# A nanobody against a MOSC domain-containing protein

The starting design is a nanobody (VHH) that rests against the β-strands of a MOSC domain-containing protein from Rhabditomorpha, mainly through its CDR2 and CDR3 loops. All structures and binding outcomes here come from computational prediction, with no laboratory measurement behind them.

Target sequence: MFKYGLYTERYFESEDAYWNNPVPKRKDDIPYYDFSPYLVTTMSSLDELNKRLDEPVTIRNFRPVIAVEGCPPWDEDKWAEIRIGEAKMICYRPCTRCVVTTVDPDTGIKNPNMQPLKALREFRLAPEGKMRDRFKDSPVFGVQTGLNSEGYIHVGQTVYARYKPSAF

Starting nanobody: EVQLQESGGGLVQAGGSLRLSCAASGRTDIISSVGWFRQAPGKEREFVAEIHWEIGITYYADSVKGRFTISRDNAKNTVYLQMNSLKPEDTAVYYCAAIDKKGLEYDYWGQGTQVTVSS

Predicted structure:
């Protein structure tokens, strides 16, 4: 189990202090595959992607619910579960990416060279086999998670990860 | 607390099959995942397979992929390990273990059941 930093870009409309707000209000007592997932990305994977780009992109191009820092690049490919405080999440599916990632979050302008999607397709396609057959040329960046156990989370909390035997 | 009880171990010839069961009792509402581990004499305990209690996602060690299948019977609070194409190197004591919904570690362990595969 490894220690990681937490970063979130989700906004809450609450009178409570932001750092003590509950995990985003959702119906969490139903199997998570029936609901919108919490998308988790890592800053180290973004850094690796940016090395392949003429102009770097931000994590906001990927619209994560939670951004994690302090882990090795692509560590999230191997996560079975993560825990942040009392919140525990199952990492149930790689997050595939599409043209939406090419839209600059500040200007709304689509990248004319299809970046970062083009670069991701060069090295982040799913492994050959059933997953490649399902995802085709949609590259992977980040992991979809569902809530196993509720809890309050805030920026700066340690993220603990439990690994599965191999990536994906 | 959670109690886990393995059954179904025994002696089987190479190439044969065996099904292990792990019956959970007590506070089974706190279980998030159940796994199987094994330990041969003189070796460290190793991961075999895992299943998520609610959604059924499974993971397997490379050494057993394609031969072993983990499953859960929701009505019986029981997890199974179907072991096919058994080899002498599968000989070990097999343990089931469970992860608490709020934890990241296998905190609950059964007593183990012996599997012996003869050549």

Residues are numbered sequentially along each chain, not by an antibody scheme.

In CDR3, the backbone of D100, K101 and G103 hydrogen-bonds to target K88, while I99 leans on target R162 and L104 lies among target E81, R83, K88 and Y160 to R162. In CDR2, E50 forms a salt bridge with target R162, and H52, I55, I57 and Y59 cover a surface that includes target I90, Y92 and P165. CDR1 adds a hydrogen bond from S32 to target K88, and framework F47 also touches target P165.

## CDR3 and the CDR2 strands

Step 1. What does I99V+D100F do in CDR3?

Result: The pair is predicted to diminish binding sharply, and no reliable pose emerges. Valine shortens the side chain that meets target R162, while phenylalanine replaces a negative charge near target K88 with a bulky ring. Either swap could be responsible, and the starting design stays.

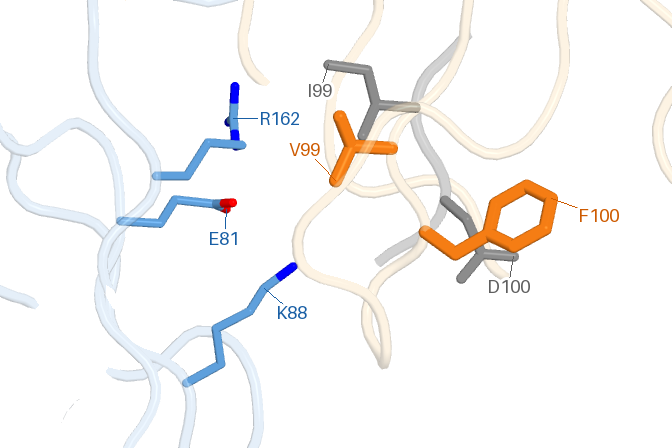
I99V+D100F near target E81, K88 and R162, with old side chains in gray, new ones in orange and target residues in blue. In every panel, a dashed line is a polar contact in that particular model; only those that persist from model to model count as bonds in the text.

Step 2. How does H52Y fare in CDR2?

Result: It is expected to enhance affinity and becomes the best design so far. Histidine touches target I90 and hydrogen-bonds to target N148. Tyrosine keeps I90, lies against target E81 and hydrogen-bonds to target E81 and R162, so its longer reach probably helps.

The binder also resettles. S32 moves its hydrogen bond from target K88 to N148, K101 comes to rest on N148, and Y59 leaves target A80.

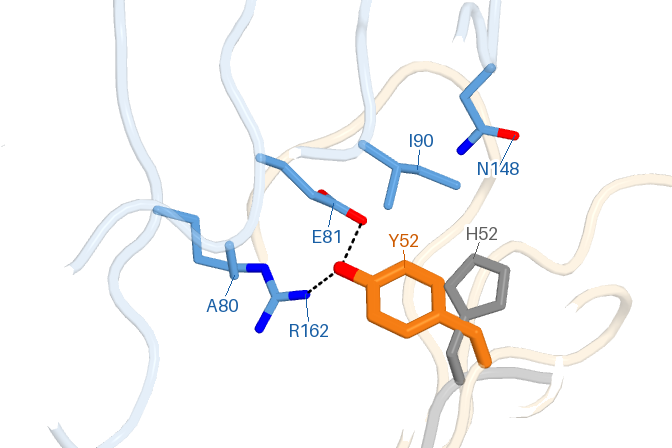
H52Y with target A80, E81, I90, N148 and R162.

Step 3. What follows from I99P+L104R?

Result: A large predicted loss, with no dependable placement of the binder. Proline constrains the backbone where I99 meets target R162, and arginine brings positive charge to where L104 lies among target R83, K88 and R162. Both are plausible causes, and this step cannot separate them.

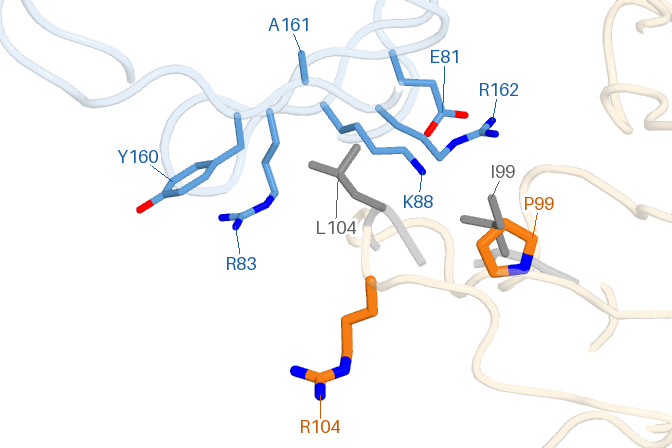
I99P+L104R laid onto the earlier pose, with target E81, R83, K88 and R162.

Step 4. What is the effect of I57A in CDR2?

Result: This swap is expected to hurt badly, leaving the pose uncertain. Isoleucine rests against target Y92, and alanine's lone methyl group is probably too short to maintain that contact.

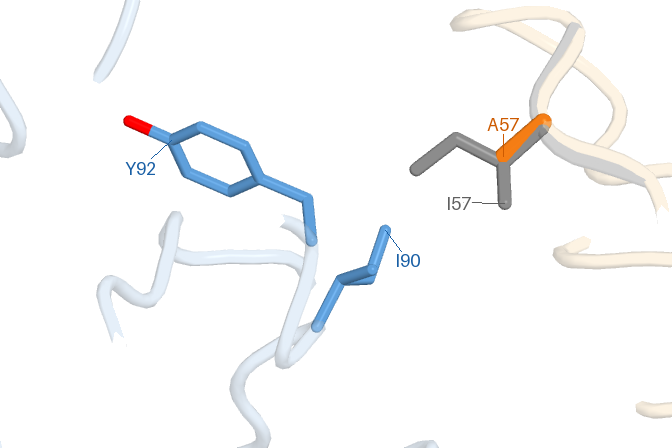
I57A laid onto the earlier pose, beside target I90 and Y92.

Step 5. How does the interface respond to K101D in CDR3?

Result: Affinity is expected to fall steeply, and no convincing complex forms. K101 hydrogen-bonds to target K88 through its backbone and leans on target N148. Aspartate is shorter and oppositely charged, so it may lose the N148 contact or unsettle the loop.

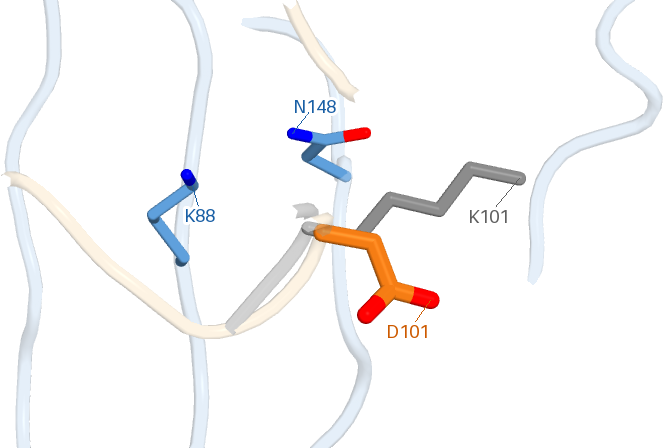
K101D laid onto the earlier pose, near target K88 and N148.

## The CDR2 turn and the central patch

Step 6. What happens with G56Y in CDR2?

Result: It is predicted to boost binding and joins H52Y in the best design so far. Glycine has no lasting contact with the target, and tyrosine only grazes target S14, V23 and P24. Binder Y59 also regains target A80. Such light contacts do not clearly explain the gain.

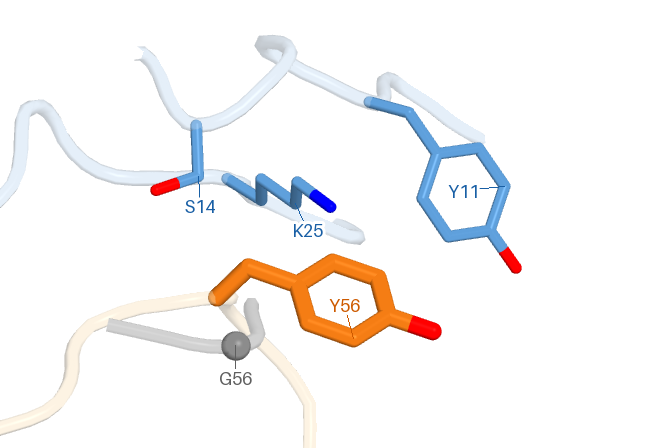
G56Y near target Y11, S14 and K25, with the old binder laid onto the new pose.

Step 7. Where does L104V in CDR3 lead?

Result: To a large predicted loss and an unresolved pose. Leucine reaches target E81, R83, K88, Y160, A161 and R162, probably using the nonpolar stems of the charged residues as a packing surface. Valine is also hydrophobic, but it is shorter and branches next to the backbone, so it likely cannot fill the same space.

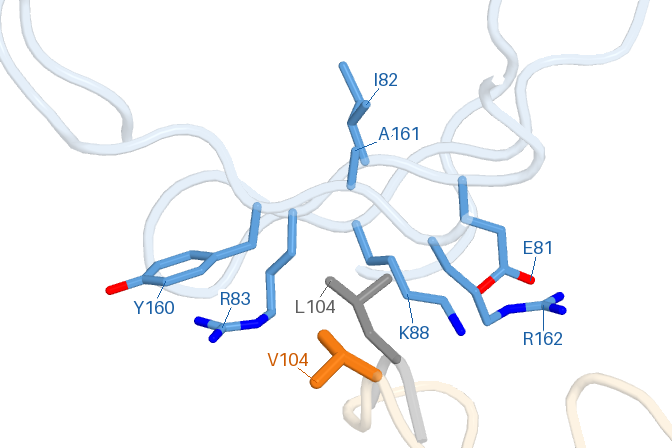
L104V laid onto the earlier pose, among target E81, R83, K88, Y160 and R162.

Step 8. What does Y52V do in CDR2?

Result: It is expected to reduce affinity greatly. Valine gives up tyrosine's contacts with target E81 and R162 and only brushes target I90. S32 returns from target N148 to K88, and K101 loses N148. A small side chain seems unable to span this patch.

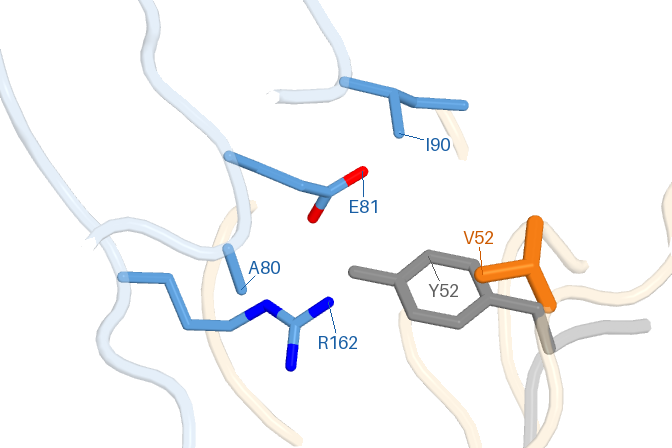
Y52V with target A80, E81, I90 and R162.

Step 9. How does I99F in CDR3 turn out?

Result: Binding is predicted to diminish severely, with no trustworthy pose. Isoleucine sits against target R162. An aromatic ring can stack on arginine, but here it may be too bulky for the space or may disturb the base of the loop.

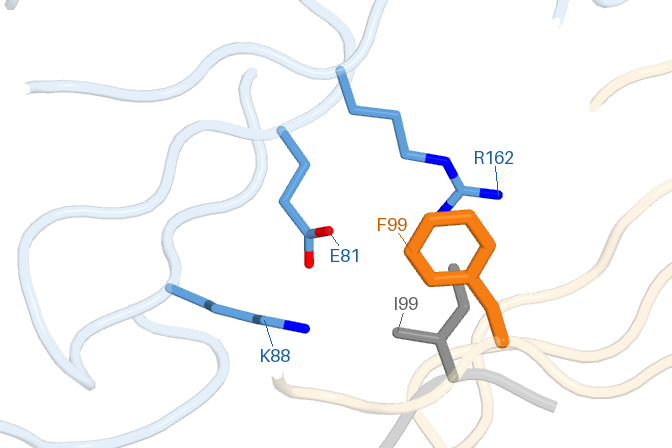
I99F near target E81, K88 and R162.

Step 10. What comes of Y52F?

Result: Predicted binding is about unchanged, and the best design so far keeps tyrosine. Phenylalanine loses the hydrogen bonds to target E81 and R162 but still lies against target E81 and I90, which suggests that the ring matters more than the hydroxyl.

There may also be some compensation. The binder shifts and S32 gains hydrogen bonds to target E81 and K88, although Y59 leaves target A80 and K101 leaves target N148.

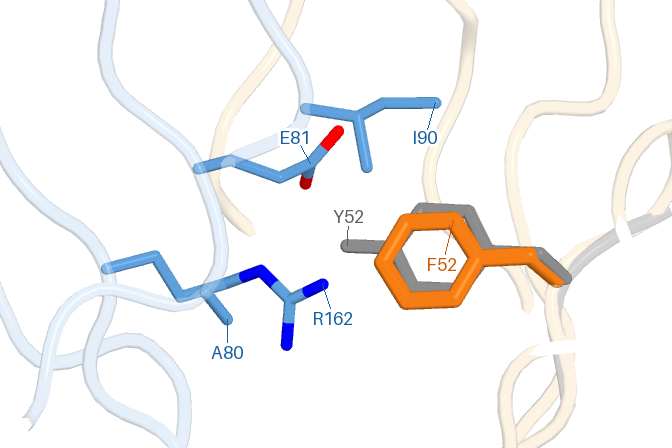
Y52F with target A80, E81, I90 and R162, the old binder laid onto the new pose.

## CDR1 and its neighboring loops

Step 11. How does S32M fare in CDR1?

Result: It is expected to hurt considerably, and the binder finds no settled position. Serine hydrogen-bonds to target N148. Methionine has no hydroxyl and needs more room, either of which could account for the loss.

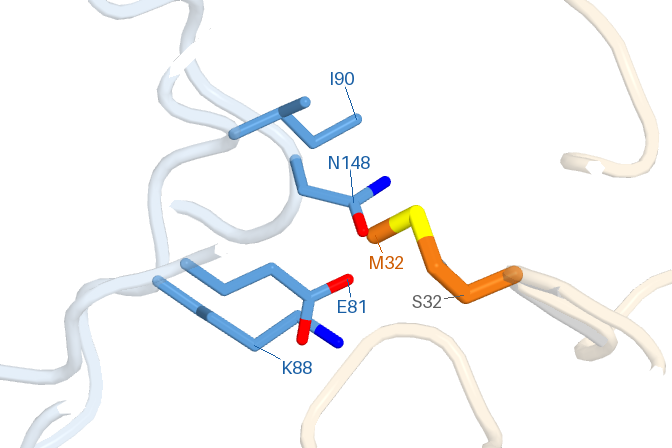
S32M laid onto the earlier pose, near target E81, K88, I90 and N148.

Step 12. What is the effect of Y52I in CDR2?

Result: The predicted loss is large, and no credible pose remains. Tyrosine covers target E81 and I90 and hydrogen-bonds to target E81 and R162. Since phenylalanine holds up here, isoleucine probably lacks the reach and flat shape that the patch favors, despite being hydrophobic.

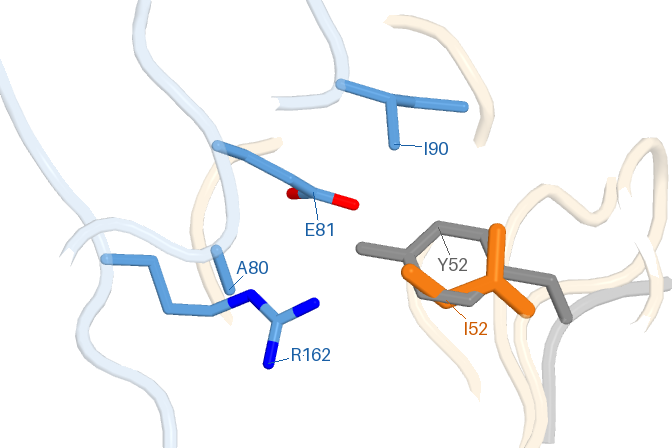
Y52I laid onto the earlier pose, with target A80, E81, I90 and R162.

Step 13. What happens with Y56E+G103S, spanning CDR2 and CDR3?

Result: The pair is expected to help, and both swaps enter the best design so far alongside H52Y. Glutamate gives up tyrosine's faint contacts with target S14, V23 and P24 and makes no lasting ones of its own. Serine keeps glycine's backbone hydrogen bond to target K88, and neighboring L104 adds target I82.

Serine may steady the loop, and glutamate may suit an exposed position, but neither swap is tested alone.

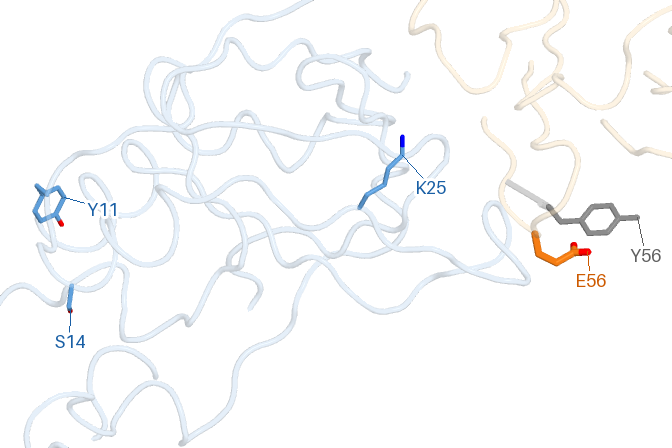
The Y56E swap near target Y11, S14 and K25.

## The edge and center of the strand surface

Step 14. What does I57F do in CDR2?

Result: It is predicted to diminish binding markedly. Phenylalanine keeps isoleucine's contact with target Y92 and adds target I90, but the binder moves. I55 loses target I90, K101 loses target N148 and L104 loses target I82. The larger ring appears to make room for itself at the expense of other contacts.

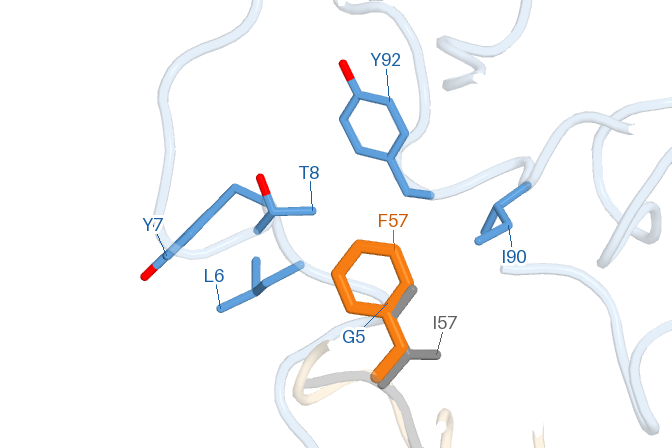
I57F with target G5 to T8, I90 and Y92.

Step 15. And how does I57N compare?

Result: Expected affinity stays roughly level, so isoleucine is retained. Asparagine still rests on target Y92 and adds a hydrogen bond to its backbone, perhaps offsetting some lost hydrophobic contact. Together with alanine and phenylalanine, this suggests that a medium size matters more here than polarity.

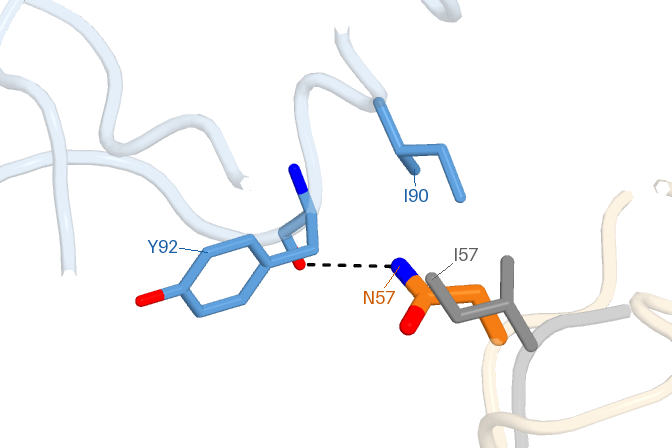
I57N beside target I90 and Y92.

Step 16. What follows from L104R alone in CDR3?

Result: Affinity is expected to drop sharply, and the complex has no reliable arrangement. Leucine lies against target E81 to R83, K88 and Y160 to R162. Arginine is longer and would place a positive charge among positive target side chains. This swap could have been enough for the loss in step 3, though that does not clear I99P.

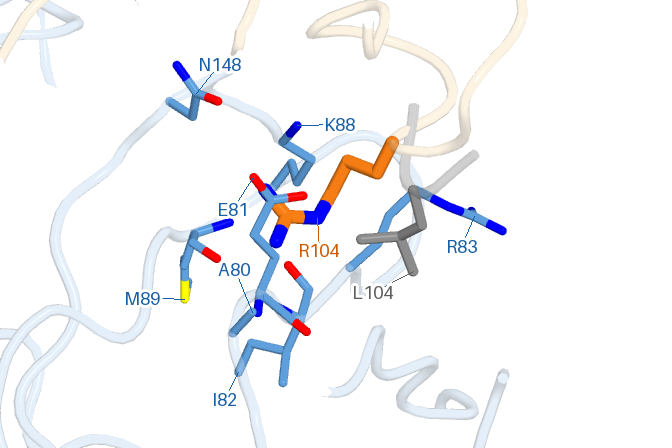
L104R laid onto the earlier pose, with target E81, I82, R83, K88 and N148.

Step 17. How does Y52H, restoring the starting residue, turn out?

Result: A large predicted loss. Histidine keeps target I90 but gives up tyrosine's contacts with target E81 and R162. As with valine, S32 switches from target N148 to K88 and K101 loses N148. The smaller, more polar ring apparently cannot cover the patch as tyrosine and phenylalanine do.

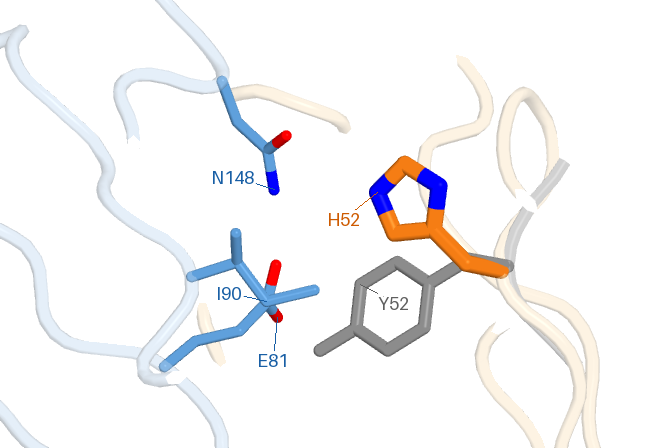
Y52H with target E81, I90 and N148, the old binder laid onto the new pose.

Step 18. What is the effect of S32R in CDR1?

Result: It is expected to hurt greatly, with the binder's position left in doubt. Serine hydrogen-bonds to target N148. Arginine can also donate hydrogen bonds, but it is far longer and brings positive charge near target K88. Since methionine also fares poorly, crowding is a plausible shared cause.

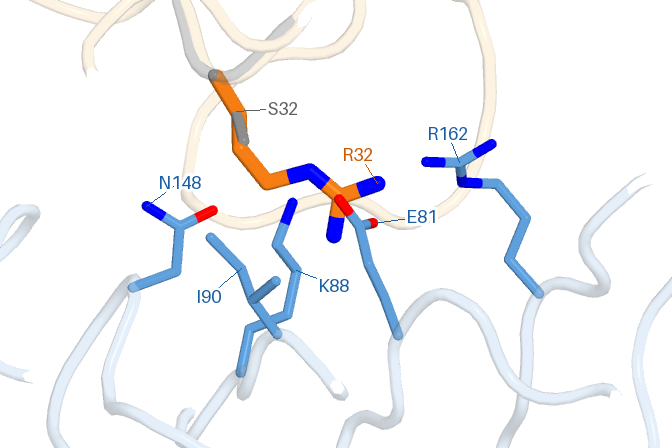
S32R laid onto the earlier pose, near target E81, K88, I90, N148 and R162.

## The whole interface

The best design overall comes from step 13 and differs from the start by H52Y+G56E+G103S. It is predicted to bind much more strongly than the starting nanobody, and its interface is modelled with confidence.

Final nanobody: EVQLQESGGGLVQAGGSLRLSCAASGRTDIISSVGWFRQAPGKEREFVAEIYWEIEITYYADSVKGRFTISRDNAKNTVYLQMNSLKPEDTAVYYCAAIDKKSLEYDYWGQGTQVTVSS

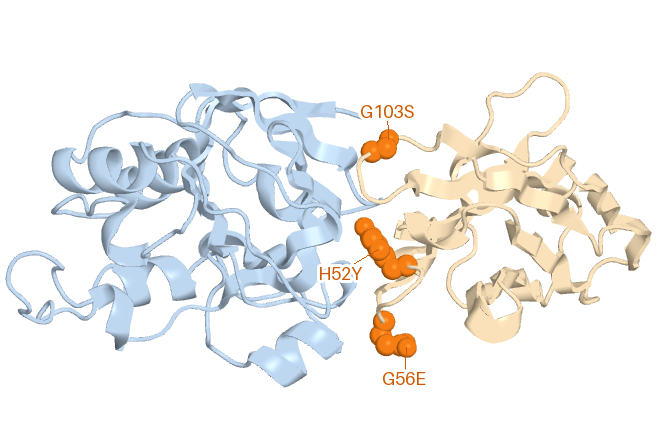
The final complex, with the target in pale blue, the binder in pale orange and side chains that differ from the start as orange spheres.

What does this target want from a binder? The predictions favor a six-membered aromatic ring at binder position 52, spanning target E81 and I90, and leucine at 104, among target E81 to R83, K88 and Y160 to R162. They favor a medium side chain at 57, isoleucine or asparagine, against target Y92, and a small serine at 32 near target N148. I99 and K101 are best kept, although few alternatives are tried.

E56 and S103 are favored as a pair, with the CDR3 backbone hydrogen-bonded to target K88. The salt bridge from binder E50 to target R162 persists, despite the like charge of nearby target E81. Binder F47, I55 and Y59 also remain in contact, but none of these positions is tested.

The predictions argue against histidine or branched aliphatic residues at 52, valine or arginine at 104, alanine or phenylalanine at 57, long side chains at 32, phenylalanine at 99 and aspartate at 101. Across this surface, they appear to reward a close match in size and shape more than added bulk or charge.